# Substitutions in a nanobody designed against a RelE/ParE family toxin

The target was a type II toxin-antitoxin system RelE/ParE family toxin.

Target sequence: MAELNFHPSIYQEVQEAYSWYEQQAAGLGEVFIGELEAACESIRSLPETWPKFGKRTRRFLLTKFPYAVVYTPSTSTCHVVAVELNRFAVASKPGSFPRDQVD

Starting nanobody, numbered sequentially along the chain: QLQLVETGGGLVKPGGSLRLSCVVSGFIVGFRRMAWVRQAPGKELEWVSDINKLKGTIYYADSVKGRFTISTDNAKNTLYLQMSSLKPEDTAVYYCARHALGGSGELDYWGQGTQVTVSS

The two are predicted to dock like this:
């Protein structure tokens, strides 16, 4: 398994998302963190499997939340460079839009 | 694999200082609510301090307020407890632990503990 390192700006991005979902419903921010942790485990396990996004980056789309994890794979370490709202998932995806829903 | 590894315990004189470290692997320390818990010989577990970086909240037991400081270093994926003005009643095994998601307050993973002994 590769290690994950987070760009320092990621913690603020995750904090913003967490806070927004907690304002929608108590505990929803924790559901978001659970899915984010599962995404990180998937990236750590198979760092070269997920779709290429930029020249050196790949993107893992969350399922229940309109967020993506953007990272740069390397031999022993993956560098997460963004956890960002993916507006294409919001615009085109049938089903859940967790930023706009309360479960 | 999830691991929490405490270091930094030892023998210290009253009034002294120690910094405990808890190196975390398998999850991101800054995304979870984390705690320091201690157990003195023959006593029940005592919740010492708690940090939730995402909420921006920190808690301290009354017995340690003003003397102990909890913090994280996200770059090193490490939780710290800076202890100062140590007293003999601070003698205990100190555990780093993670709260389960879901808001119940349960601690779902624990380190092995590190011994702190405050004695003349």
């Amino acid at each position: 398994m590769a290690e994950l390192n987070f760009h320092p700006s990621i913690y603020q991005e995750v904090q913003e998302a967490y806070s927004w979902y907690e304002q929608q419903a108590a505990g929803l921010g924790e559901v978001f963190i659970g899915e984010l942790e599962a995404a990180c485990e998937s990236i750590r396990s198979l760092p070269e499997t997920w779709p290429k996004f930029g020249k050196r980056t790949r993107r893992f789309l969350l399922t229940k939340f309109p967020y993506a994890v953007v990272y740069t794979p390397s031999t022993s370490t993956c560098h997460v460079v963004a956890v960002e709202l993916n507006r294409f998932a919001v615009a085109s995806k049938p089903g859940s839009f967790p930023r706009d829903q309360v479960d | 694999q999830l691991q929490l590894v405490e270091t930094g315990g030892g023998l210290v004189k009253p009034g002294g200082s120690l910094r405990l470290s808890c190196v975390v692997s398998g999850f991101i320390v800054g995304f979870r609510r984390m705690a320091w818990v201690r157990q003195a010989p023959g006593k029940e577990l005592e919740w010492v301090s708690d940090i939730n970086k995402l909420k921006g909240t920190i808690y301290y037991a009354d017995s340690v307020k003003g003397r102990f400081t909890i913090s994280t270093d996200n770059a090193k994926n490490t939780l710290y407890l800076q202890m100062s003005s140590l007293k003999p009643e601070d003698t205990a095994v100190y555990y780093c632990a993670r709260h389960a998601l879901g808001g119940s307050g349960e601690l779902d993973y624990w380190g092995q503990g590190t011994q702190v002994t405050v004695s003349s």

All structures and outcomes below were predicted by a model, and none was measured experimentally.

## Trial 1: I28T+L54I

In the binder, I28 of CDR1 rested against target F6 and Y11, while L54 of CDR2 touched target Q15, Y18 and I33. Predicted binding was weaker with I28T+L54I. T28 added a hydrogen bond to target R44, and I54 traded target I33 for V14. Either the added polarity or the altered branching may have spoiled the hydrophobic fit.

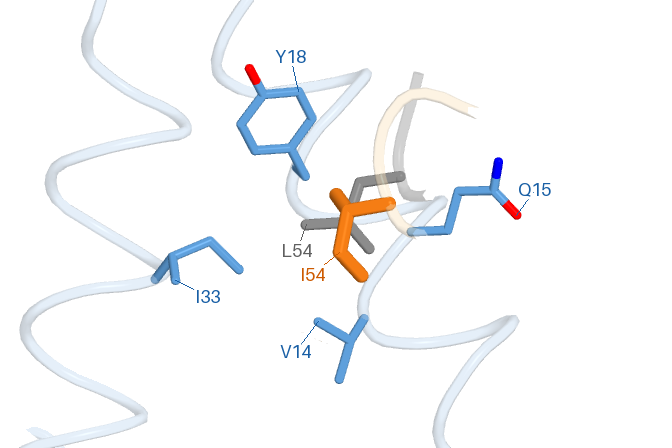
L54I, with the old side chain in gray, the new one in orange, and target V14, Q15, Y18 and I33 in blue. Here and below, any dashes link polar atoms that lie close in one sampled model; a bond that most other predictions lack is treated as absent in the text.

## Trial 2: F31W+R32K

This pair changed CDR1, where F31 sat among target F6, Y11, V14 and L36, and R32 formed a salt bridge with target E37. It scored far below the starting design. The model found no reliable binding pose, leaving no contacts to show which substitution was responsible.

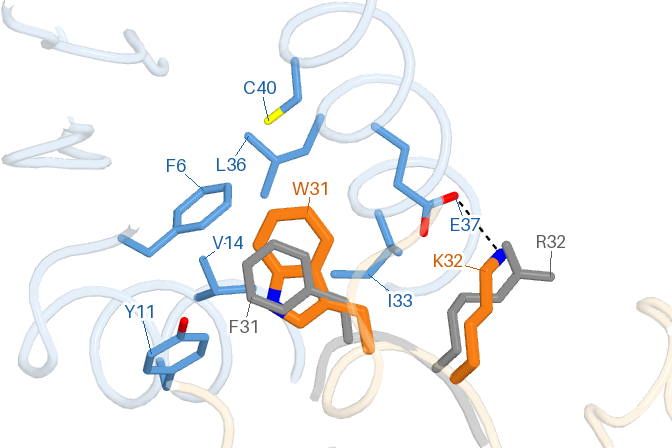
F31W+R32K with target F6, Y11, V14, L36 and E37.

## Trial 3: F31R+N52F

F31R put a charge where the binder's phenyl ring met the target's hydrophobic patch, and N52F replaced a CDR2 residue with no consistent contact. The combination was predicted to be strongly deleterious, and its placement was uncertain. The cost of burying arginine was a plausible cause, though N52F could have contributed.

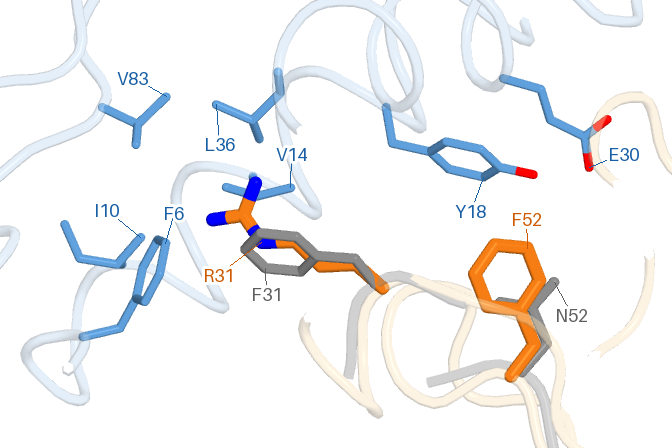
F31R+N52F overlaid on the earlier design's pose, with target F6, V14, Y18, E30 and L36.

## Trial 4: R32N+L54T

Smaller polar residues replaced binder R32, the partner of target E37, and binder L54, which lay against target Q15, Y18 and I33. By the model, this variant was far less likely to bind. No dependable pose emerged, perhaps because a positive charge and some nonpolar surface were removed together.

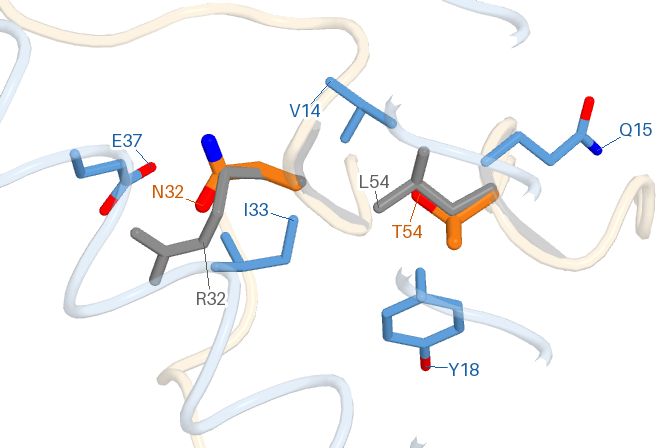
R32N+L54T overlaid on the earlier design's pose, with target Q15, Y18, I33 and E37.

## Trial 5: G30A

G30A added a methyl group to a CDR1 glycine that had no stable contact with the target. The modelled interaction got stronger, and this became the working design. A30 leaned against target Y11. That extra packing probably helped, and alanine may also have made the loop less flexible.

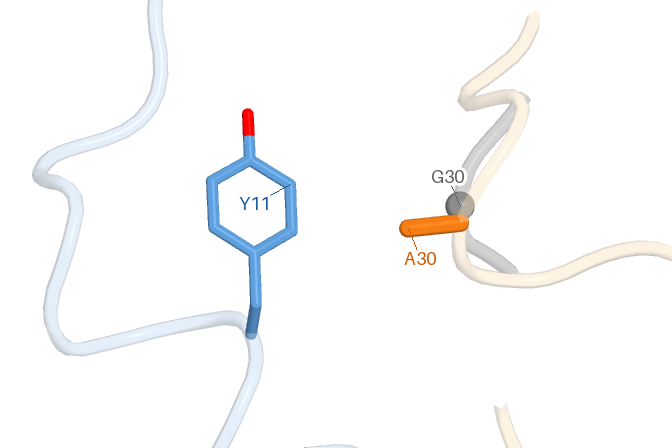
G30A beside target Y11.

## Trial 6: L101V+G102L

In CDR3, L101 touched target E30 and I33, and the G102 backbone hydrogen-bonded to that same glutamate. L101V+G102L scored below the working design. V101 no longer reached target I33, while L102 kept the backbone bond and met target Y18. The binder also shifted, gaining contacts such as I28 with target E37 but losing others, including those of F31 with target Y11 and I33. Reshaping CDR3 seemed to disturb the other loops.

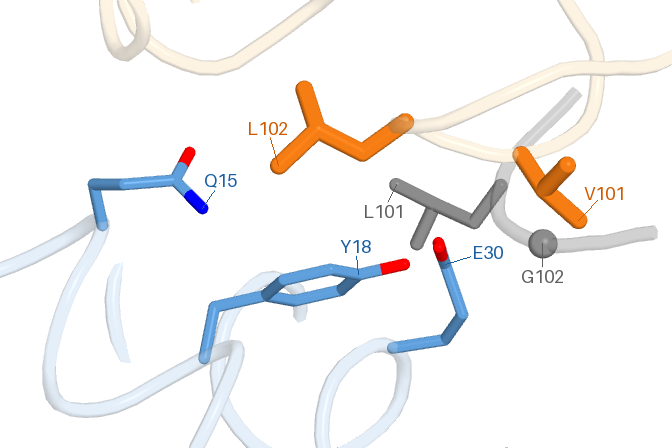
L101V+G102L with target Q15, Y18 and E30, the old binder overlaid on the new pose.

## Trial 7: R32K

R32K alone changed the binder side chain paired with target E37 while keeping its charge. Predicted binding was much weaker, and the complex could not be modelled with confidence. Charge alone was apparently insufficient: arginine reaches farther than lysine, and its guanidinium group can offer a carboxylate paired hydrogen bonds. This substitution could also have accounted for trial 2.

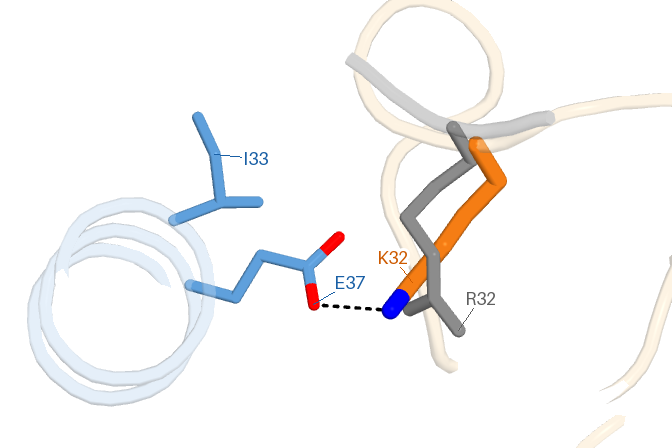
R32K with target I33 and E37.

## Trial 8: F27N+G102Y

F27 in CDR1 only grazed target E37, and G102 in CDR3 held target E30 through its backbone. With F27N+G102Y, the modelled interaction became far weaker. There was no trustworthy pose to interpret. F27 may have supported its own loop, or tyrosine may have been too bulky at 102.

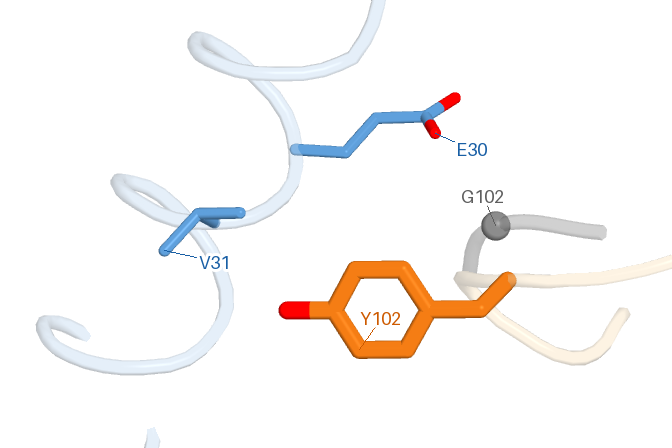
G102Y with target E30 and V31.

## Trial 9: I28D

Aspartate replaced binder I28, which in the working design lay against target F6. The substitution was predicted to be highly deleterious. D28 still touched that ring, so the contacts alone did not explain the drop. A carboxylate probably paid a penalty for shedding water beside a nonpolar surface.

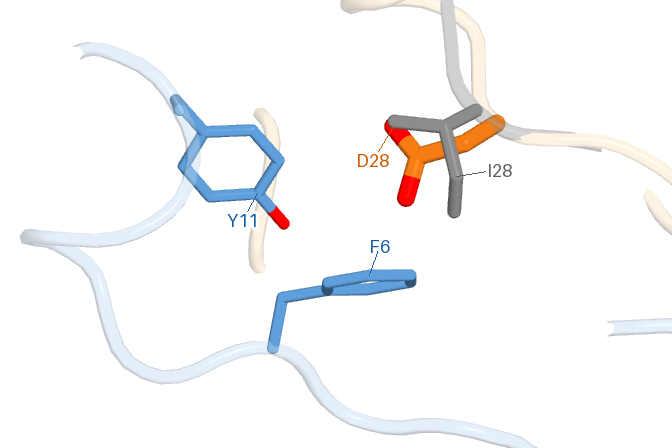
I28D with target F6 and Y11.

## Trial 10: I28V+A30Y

I28V trimmed the binder side chain on target F6, while A30Y enlarged the one on target Y11. The pair scored above the working design and was carried forward. V28 kept its contact, and Y30 lay against target Y11 while hydrogen-bonding to target Q15, although binder F31 lost touch with Y11. Tyrosine's mix of packing and polar bonding was a plausible source of the gain, but neither substitution was tried alone.

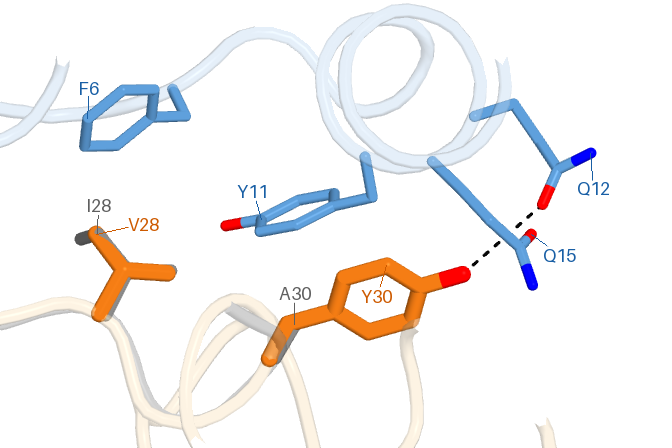
I28V+A30Y with target F6, Y11, Q12 and Q15.

## Trial 11: F31W+K53P

Binder F31 now contacted target F6, V14, I33 and L36, and K53 in CDR2 made a backbone hydrogen bond to target Q15. F31W+K53P was predicted to be beneficial, and both substitutions joined the working design. W31 kept the phenylalanine's partners and also reached target E37 and C40, whereas P53 merely brushed target Q15. The larger indole probably filled the patch better, though proline may have helped by stiffening CDR2.

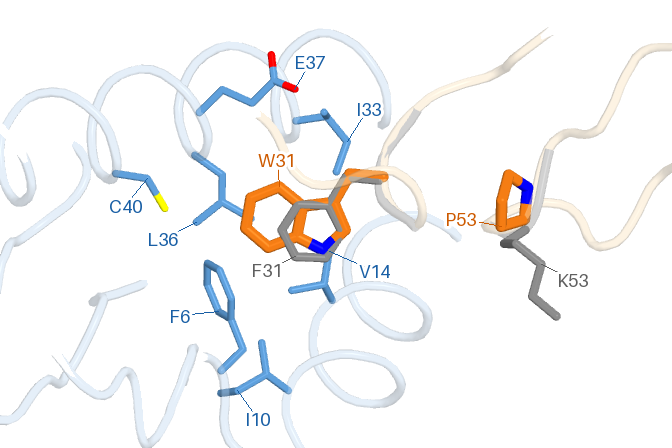
F31W+K53P with target F6, V14, I33, L36, E37 and C40.

## Trial 12: Y30R+W31L

This trial replaced two binder aromatics: Y30, on target Y11 and Q15, and W31, in the hydrophobic patch. The variant scored far below the working design. R30 preserved the tyrosine's contacts, but L31 touched only target V14, and framework N74 lost a backbone hydrogen bond to target Y11. Lost packing at 31 looked the likelier cause, without clearing Y30R.

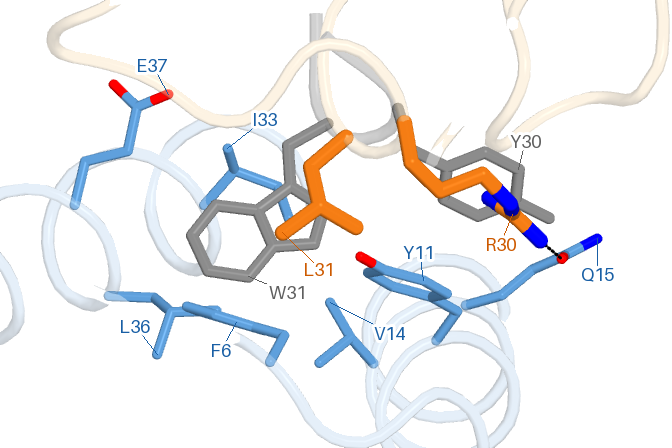
Y30R+W31L with target F6, Y11, V14, Q15, I33 and L36.

## Trial 13: L54F+L101F

Phenylalanine replaced binder L54, on target Q15, Y18 and I33, and binder L101, on target E30 and I33. The model rated the result much less likely to bind. Both rings kept those partners, F54 added target V14, and binder P53 gained a backbone bond to target Q15. However, binder R32 and K55 lost their packing against target E37 and Y18, respectively. The rings may have crowded their neighbours, so new contacts did not guarantee a better fit.

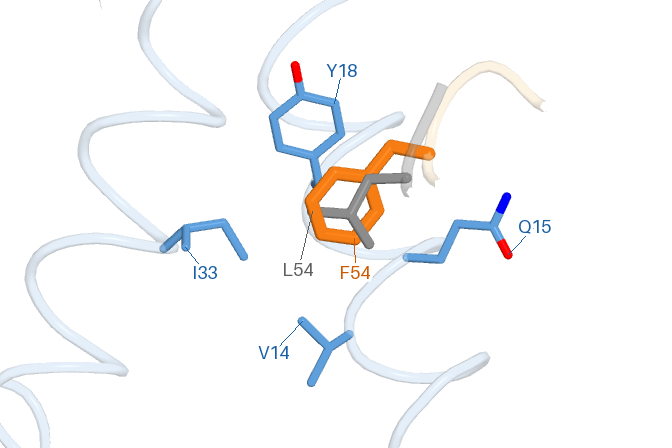
L54F with target V14, Q15, Y18 and I33.

## Trial 14: F27D+L54H

Binder F27 lightly touched target E37 and R44, while L54 sat against target Q15, Y18 and I33. F27D+L54H weakened predicted binding greatly and left the pose unresolved. Aspartate might have destabilized CDR1 or repelled target E37, and histidine might have been too polar for the leucine's site.

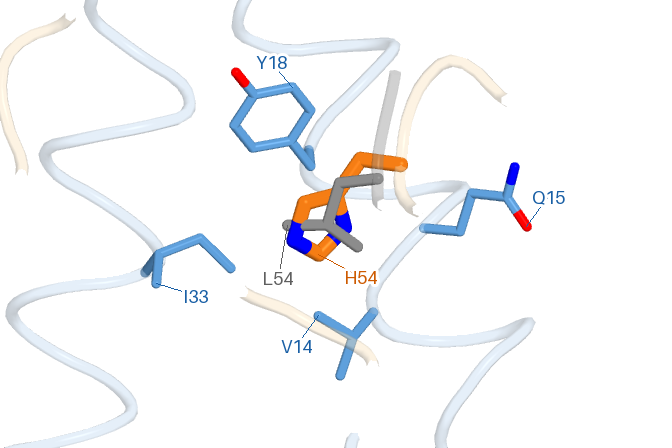
L54H with target V14, Q15, Y18 and I33.

## Trial 15: R32Y+L101I

Binder R32 both lay against target E37 and formed the salt bridge, while binder L101 spanned target E30 and I33. R32Y+L101I made the modelled interaction much weaker. Y32 retained the packing without the salt bridge, and I101 lost target I33. The missing charge pair fitted the earlier sensitivity at 32, though both losses could have mattered.

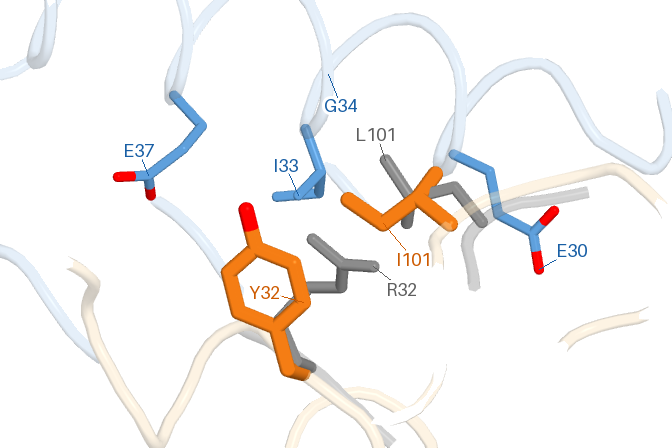
R32Y+L101I with target E30, I33, G34 and E37.

## Trial 16: W31N+L54M

Asparagine replaced the binder tryptophan in the hydrophobic patch, and methionine replaced the leucine beside target Y18 and I33. Together they were predicted to be severely deleterious, with no convincing pose. A small amide was probably a poor stand-in for the indole, and the effect of methionine could not be separated.

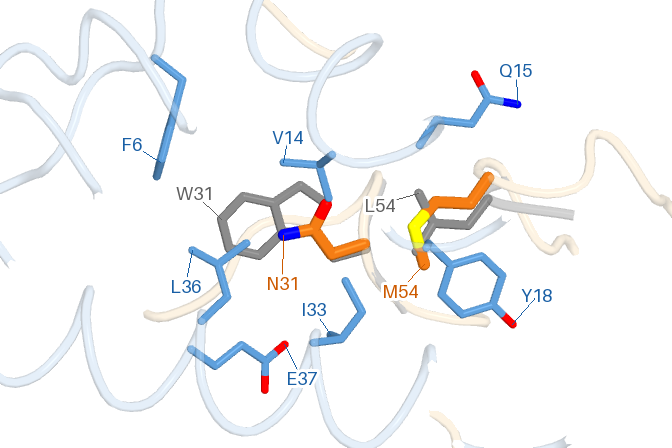
W31N+L54M with target F6, V14, Q15, Y18, I33 and L36.

## Trial 17: N52Y+L107F

N52 in CDR2 had marginal contact with target Y18, and L107 in CDR3 had no persistent partner. N52Y+L107F was predicted to be roughly neutral and was not kept. Y52 hydrogen-bonded to target Y18 and E30, while F107 still made no lasting contact. The new bonds may only have repaid the cost of displacing water.

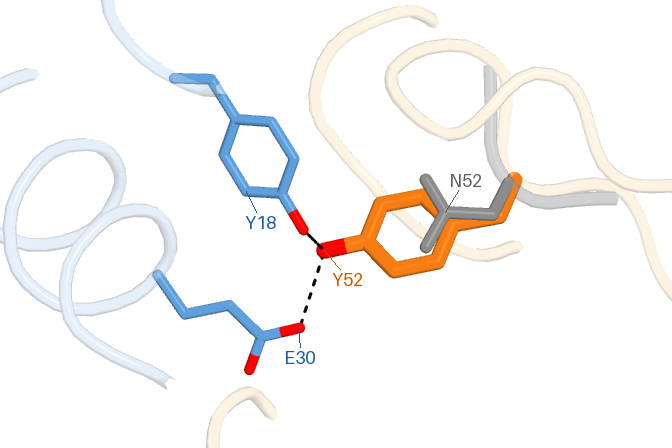
N52Y with target Y18 and E30.

## Trial 18: W31L

W31L alone shrank the binder residue touching target F6, V14, I33, L36, E37 and C40. Predicted binding fell sharply. L31 retained only target F6, I33 and L36, and target Q15 lost its hydrogen bond with binder Y30 and its packing with binder L54. The site seemed to need bulk as well as hydrophobicity, and this substitution could have explained trial 12 by itself.

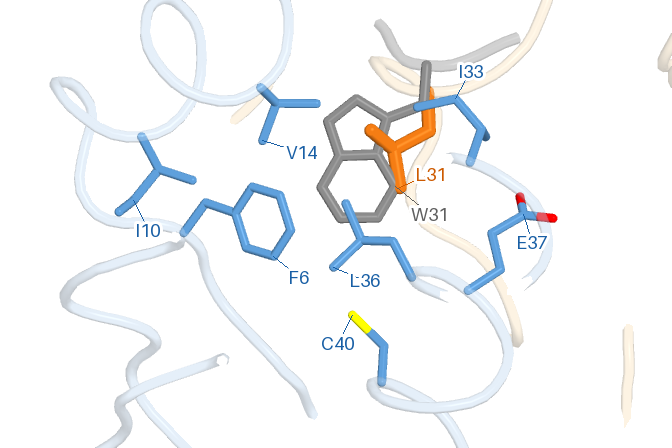
W31L with target F6, V14, I33, L36, E37 and C40.

## The final design

The best design came from trial 11 and carried I28V+G30Y+F31W+K53P, with position 30 having passed through alanine. It scored far above the start, and its interface was predicted with confidence.

Final sequence: QLQLVETGGGLVKPGGSLRLSCVVSGFVVYWRRMAWVRQAPGKELEWVSDINPLKGTIYYADSVKGRFTISTDNAKNTLYLQMSSLKPEDTAVYYCARHALGGSGELDYWGQGTQVTVSS

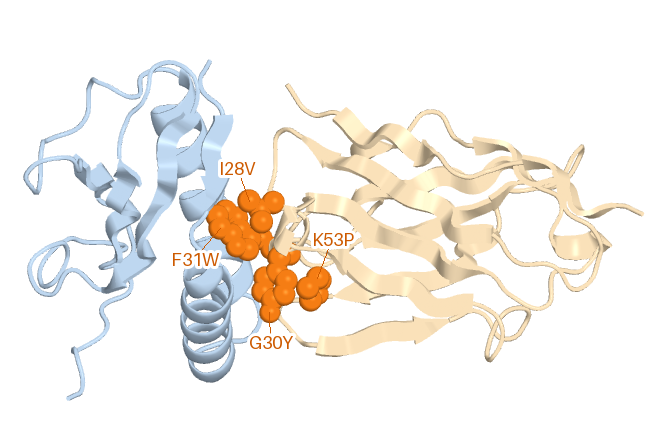
The final complex, with the target in pale blue, the binder in pale orange and the side chains changed from the start as orange spheres.

## What the predictions favored

CDR1 carried much of the modelled interface. The predictions favored a large aromatic at binder position 31, where tryptophan covered target F6, V14, I33, L36, E37 and C40, and arginine at 32 for the salt bridge to target E37. Beside these, they favored valine or isoleucine at 28 against target F6, and a side chain at 30 that reached target Y11, with tyrosine also bonding to target Q15.

Elsewhere, the best design kept L54 against target Q15, Y18 and I33, L101 against target E30 and I33, and G102 for its backbone bond to target E30. These positions were only changed in pairs, so their preferences were less certain, as was the value of P53. Binder K55 and N74, never varied, added contacts with target Y18 and Y11, respectively.

The clearest things to avoid, by the model, were aspartate at 28, leucine at 31 and even the conservative lysine at 32. Paired substitutions also argued, less directly, against polar residues at 27, 31 or 54, reshaping the leucines at 54 and 101, and adding bulk at 102.